The starting design was a 91-residue minibinder that laid its second strand and its first helix against a sheet of the target, a DUF177 domain-containing protein from Chromatiales.

Target sequence: MLTFPRTAQADPAEIESVFKEELAAMAPDELPLQRGMAHGSVADGERLSAMVIRADIDADHVRIRAGLFFSSVVAGCACHNDPTPMAEEAEYCEASFEIERPGGSTVVRLLD

Starting binder: SNNEKERFRVQLELSEIKGGLNKILARADVEAKSAKEADKKTDEYVKLFKKAAKNLPDEDVFLDVKVFLAREDEGLKLVGEFEISNEELKQ

All structures and outcomes here were computed rather than measured, and real binding may differ.

On the binder's strand, L25 and R27 made backbone hydrogen bonds to target K20 and S49, while K23 formed a salt bridge with target E16. The binder's helix spread Y45, L48, F49 and A52 over a largely hydrophobic target surface that included M51, F69, A90 and Y92. Polar contacts flanked this patch, with binder K41 reaching target E88 and binder N55 reaching target Y92 and E94.

The first round changed the binder's F to L at position 49 and A to S at position 52. The pair seemed to hurt predicted binding. Both original residues had rested on target F69, with the alanine also meeting target M51 and Y92. The variant could not be placed reliably, and neither replacement could be blamed alone.

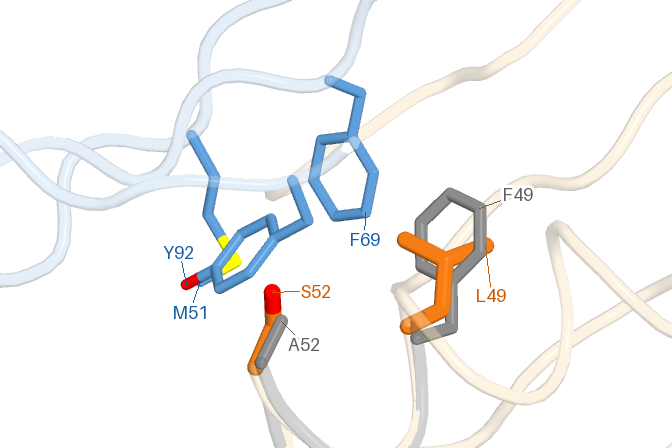
F to L at 49 and A to S at 52, overlaid on the earlier pose, with old side chains gray, new ones orange and target M51, F69 and Y92 blue. Throughout, dashed lines are the polar contacts of just the one model drawn; the text counts only contacts that most of the models share.

With E to Q at position 44, modelled binding stayed about where it was. The neutral amide removed a negative charge near target E89, but binder K41 lost its salt bridge to target E88, so the two effects may have cancelled.

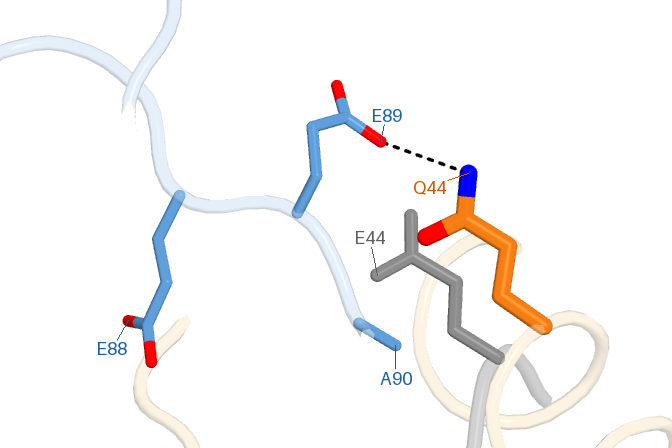
E to Q at 44, beside target E88, E89 and A90.

Next came L to F at position 14, and the computed verdict was detrimental. The leucine, on the binder's first strand, had only grazed target M51. No dependable pose emerged with phenylalanine, leaving the loss unexplained.

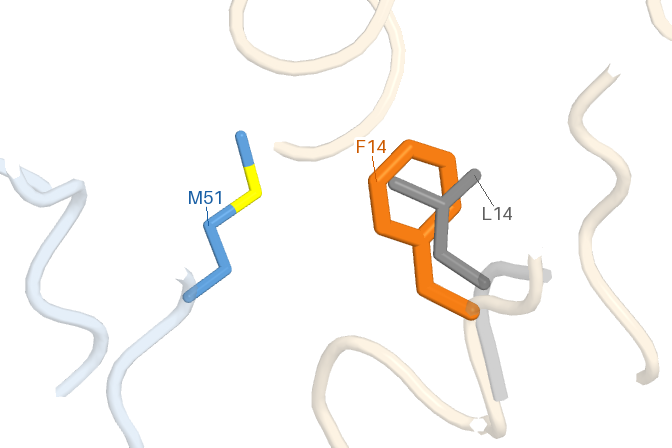
L to F at 14, with target M51.

Round four combined D to E at position 29 with L to H at position 48, giving a predicted stronger binder that became the incumbent, the design on which further edits were made. Either acid at strand position 29 merely brushed target R47. On the helix, histidine kept leucine's contacts with target F69, A90, E91 and Y92 and added a hydrogen bond to the A90 backbone. A ring that both packs and bonds plausibly suited this site, although its contribution was not isolated.

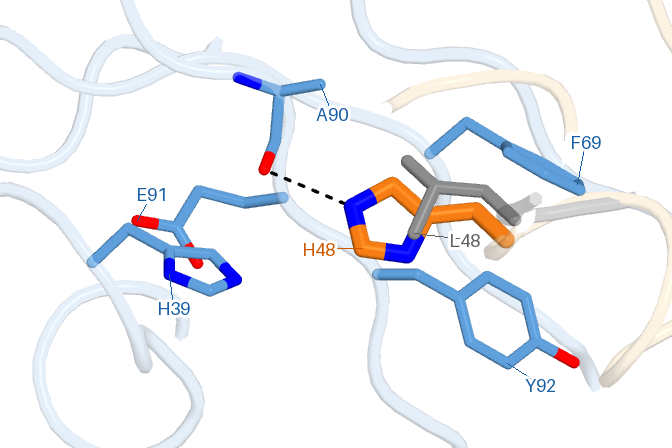
L to H at 48, among target H39, F69, A90, E91 and Y92.

The change of R to T at position 27 seemed to do nothing to predicted binding and was not kept. The hydrogen bond to target S49 survived, as one might expect of a backbone contact.

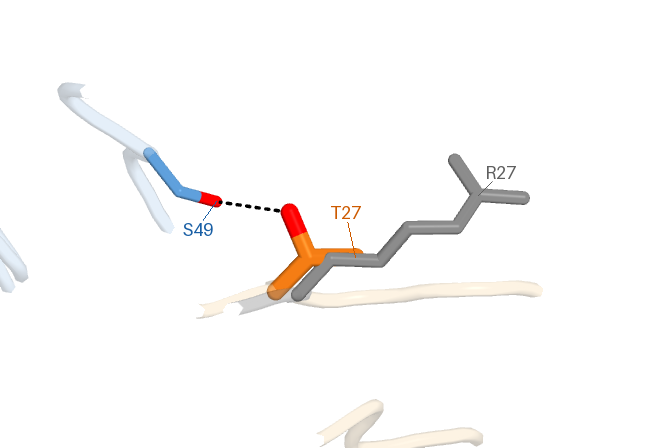
R to T at 27, beside target S49.

When it came to N to D at position 55, modelled binding got worse. The asparagine had leaned on target I53 and hydrogen-bonded to E94. Aspartate kept the packing and gained a salt bridge with target R65, but it put a negative charge beside E94 where an amide donor had been. That cost apparently outweighed the new bridge.

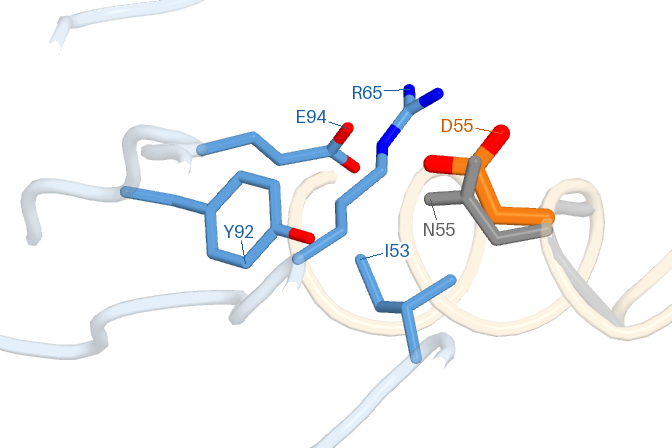
N to D at 55, with target I53, R65, Y92 and E94.

For L to F at position 56, the computed verdict was beneficial, and the variant became the incumbent. From this loop position leucine had reached target M51, whereas phenylalanine covered both M51 and I53. Binder A26 also regained contact with target M51. The broader ring probably buried more of this nonpolar patch.

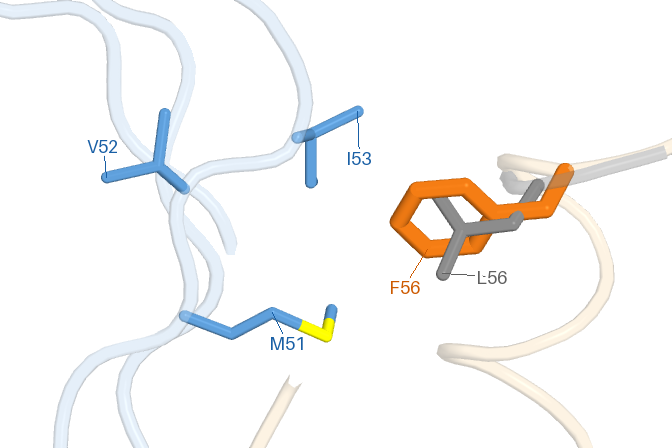
L to F at 56, with target M51, V52 and I53.

Against the incumbent, a variant with I to K at position 24 and F to Y at position 49 was predicted to be the weaker binder. The isoleucine had lacked a stable target contact, and the lysine just skimmed target K20. Tyrosine sat on target F69 as phenylalanine had. Either the neighbouring positive charges or the added hydroxyl might have been costly, but the round could not separate them.

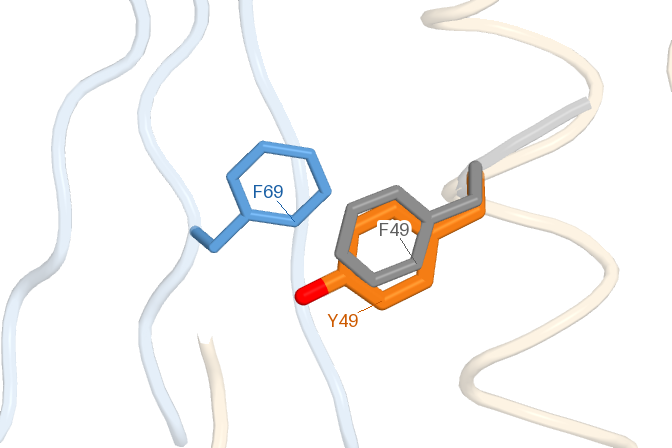
F to Y at 49, beside target F69.

Changing Y to N at position 45 together with A to W at position 52 seemed to hurt predicted binding badly. The tyrosine had lain against target A90, and the alanine against target M51 and Y92. Removing one ring could have cost packing, and adding another could have crowded the helix, but there was no trustworthy pose to check.

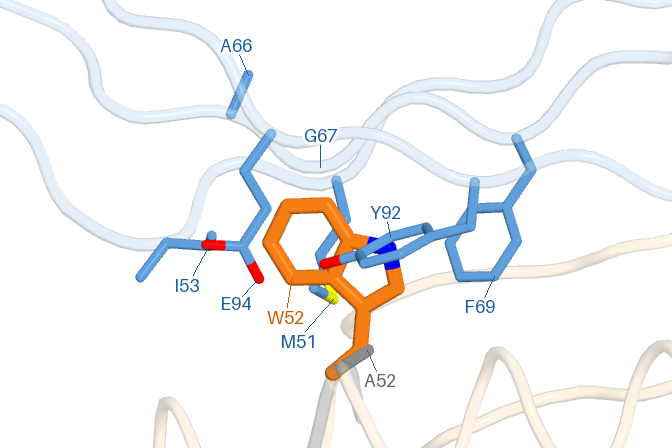
A to W at 52, overlaid on the earlier pose, with target residues including M51, I53, F69 and Y92.

With H to M at position 48 and A to V at position 52, modelled binding got much worse, and the binder's placement became uncertain. Methionine could not offer histidine's hydrogen bond to target A90, while valine brought a branched side chain, less suited to helices, to the site facing target M51 and Y92. Their shares of the loss remained unknown.

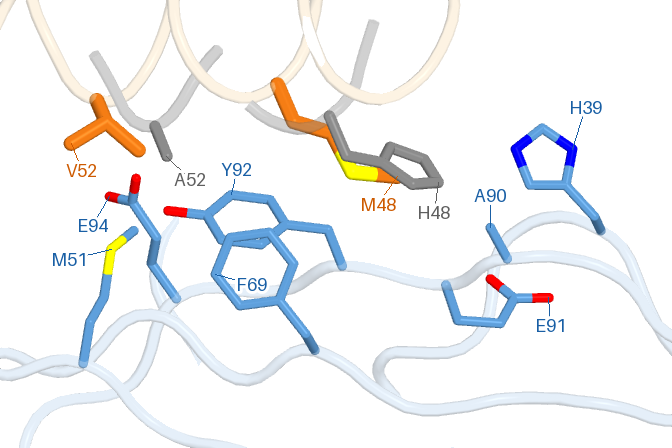
H to M at 48 and A to V at 52, with target residues including M51, F69, A90 and Y92.

Round eleven tried N to Q at position 55, and the computed verdict was strongly detrimental. Glutamine still touched target I53 and E94 but no longer hydrogen-bonded to the latter, and binder L25 came away from target M51. One extra methylene apparently put the amide out of position.

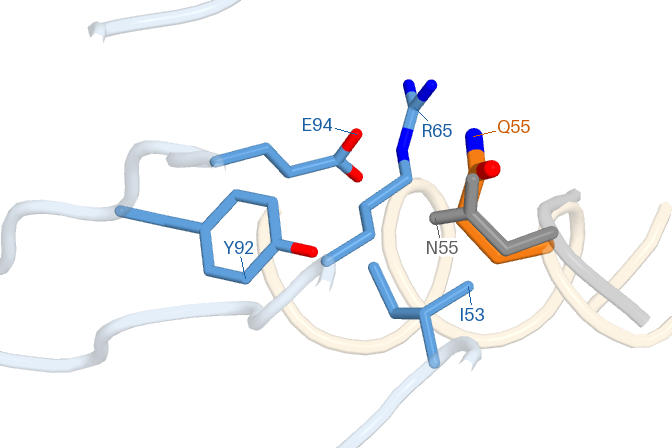
N to Q at 55, with target I53, R65, Y92 and E94.

The variant with D to E at position 60 was expected to bind about as well as the incumbent, which stayed. Neither acid made lasting contact with the target from this loop.

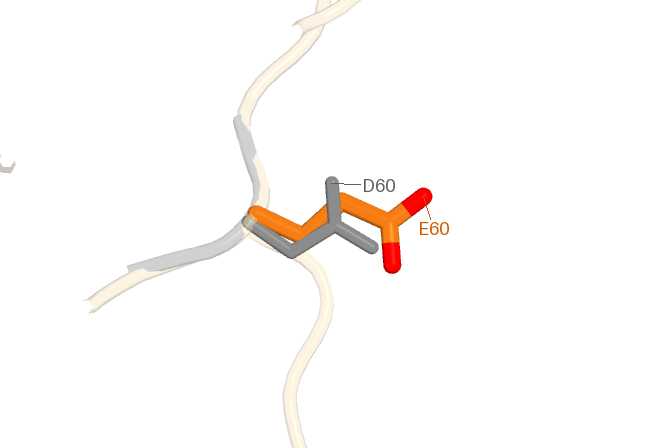
D to E at 60, with no target residue near enough to draw.

The replacement of N to G at position 55 seemed to hurt predicted binding severely, and no reliable pose was found. Glycine had no side chain to offer target I53 or E94, and its flexibility may also have loosened the helix.

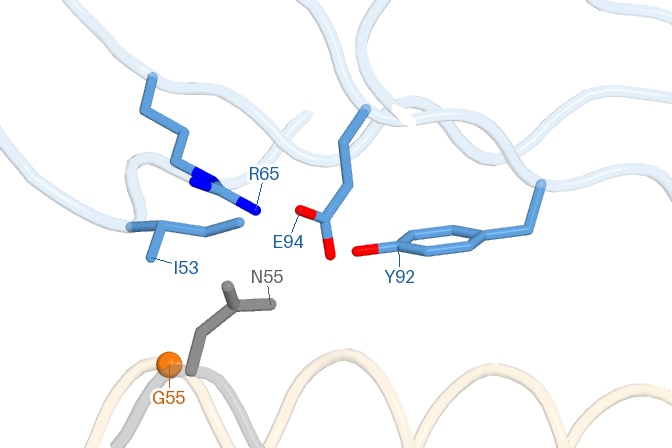
N to G at 55, with target I53, R65, Y92 and E94.

As for A to V at position 26, modelled binding got better, and the replacement was carried forward. Alanine had met only target M51, while valine reached S49, A50, M51 and F69. Binder Y45 also gained contact with target F69. Valine's branched shape is well suited to strands, and here it probably filled space that alanine had left open.

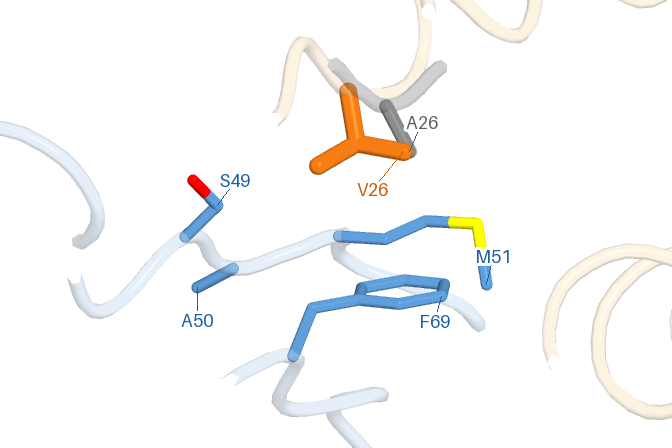
A to V at 26, among target S49, A50, M51 and F69.

For E to T at position 31, the computed verdict was inconsequential, so glutamate stayed. Both side chains made only glancing contact with target R47, suggesting that this part of the strand contributed little.

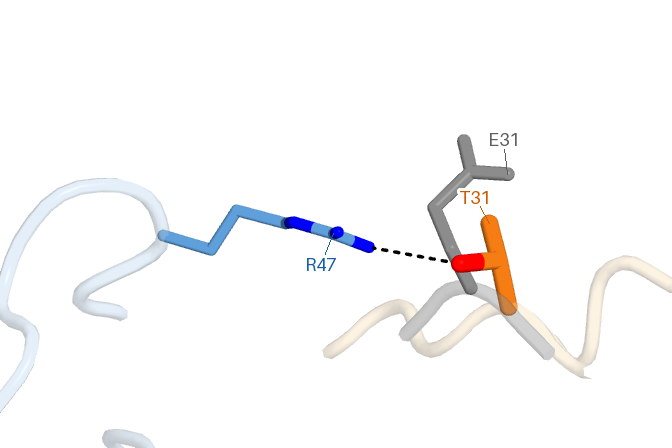
E to T at 31, near target R47.

Pairing Y to W at position 45 with N to D at position 55 gave a binder predicted to be far weaker than the incumbent, with no convincing pose. The tyrosine had nestled against target F69 and A90, where tryptophan might have been too bulky. However, the aspartate had already been unfavorable alone, so the tryptophan's own effect was unclear.

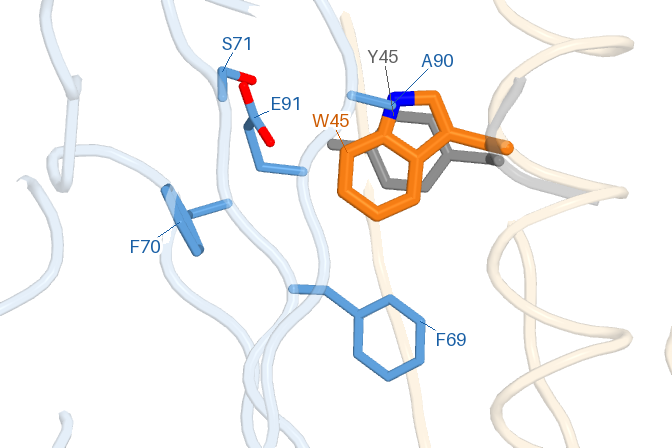
Y to W at 45, overlaid on the earlier pose, with target F69, F70, S71, A90 and E91.

The change of A to H at position 28 seemed to help predicted binding and was kept. Alanine had scarcely reached target S49, whereas histidine hydrogen-bonded to it and packed against both S49 and F69. Binder Y45 meanwhile traded its contact with target F69 for a hydrogen bond to the backbone of target F70. A polar ring plausibly matched a site that offered a hydroxyl beside an aromatic surface.

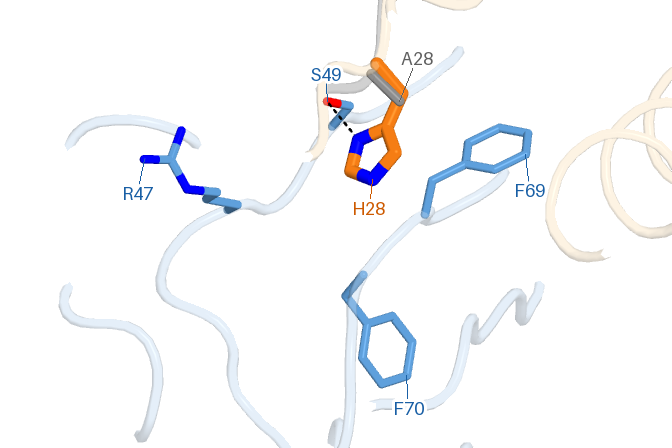
A to H at 28, with target R47, S49, F69 and F70.

When it came to H to N at position 48, modelled binding stayed roughly level, and histidine was retained. Asparagine kept only the contact with target Y92, giving up the other packing and the hydrogen bond to target A90. The contacts did not explain this tolerance, which cautioned against crediting that bond for the gain in round four.

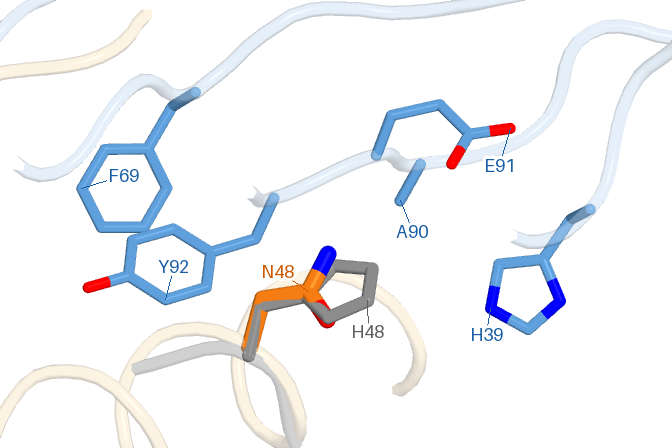
H to N at 48, among target H39, F69, A90, E91 and Y92.

For H to D at position 28, the computed verdict was strongly detrimental. Aspartate still touched target S49 but lost the hydrogen bond to it and the packing against target F69. Binder Y45 also lost its hydrogen bonds to target F70 and S71, although binder A52 picked up contact with target M51. The short, charged side chain apparently could not support the same network.

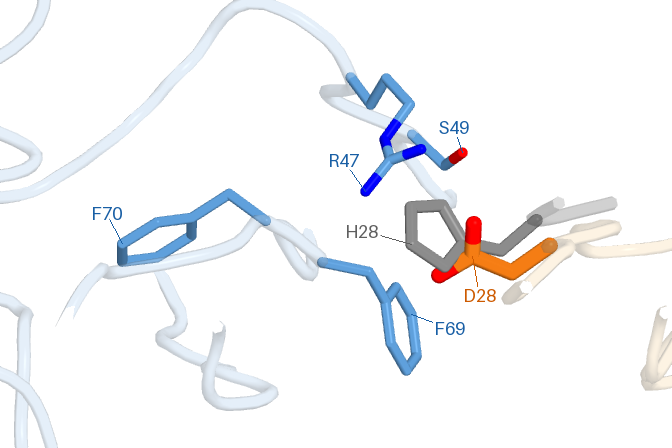
H to D at 28, with target R47, S49, F69 and F70.

The best design overall was therefore the one from round seventeen. It carried A to V at position 26, A to H at position 28, D to E at position 29, L to H at position 48 and L to F at position 56. Its interface was modelled with confidence, and it was predicted to bind far better than the start.

Final binder: SNNEKERFRVQLELSEIKGGLNKILVRHEVEAKSAKEADKKTDEYVKHFKKAAKNFPDEDVFLDVKVFLAREDEGLKLVGEFEISNEELKQ

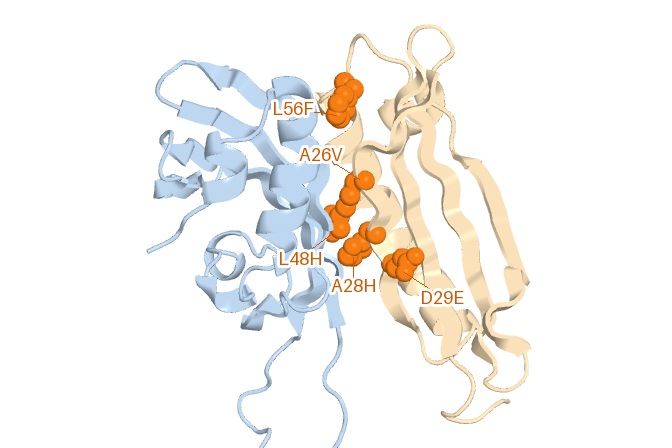
The final complex, with the target pale blue, the binder pale orange and side chains that differ from the start as orange spheres.

Taken together, the predictions favored a binder strand anchored by backbone hydrogen bonds at positions 25 and 27, with side chains covering the target surface around S49, M51 and F69. That meant a branched hydrophobic residue at binder position 26, a ring able to hydrogen-bond at 28 and an aromatic residue at 56. On the helix, they favored asparagine's short, neutral amide at 55, facing target I53 and E94. Binder Y45, F49 and a small A52 were the safer choices, though their replacements were only tested in pairs. Position 48 accepted histidine or asparagine, and positions 27, 31, 44 and 60 tolerated the replacements tried. The changes to avoid were aspartate at 28 or 55, a longer or absent side chain at 55, and phenylalanine at 14.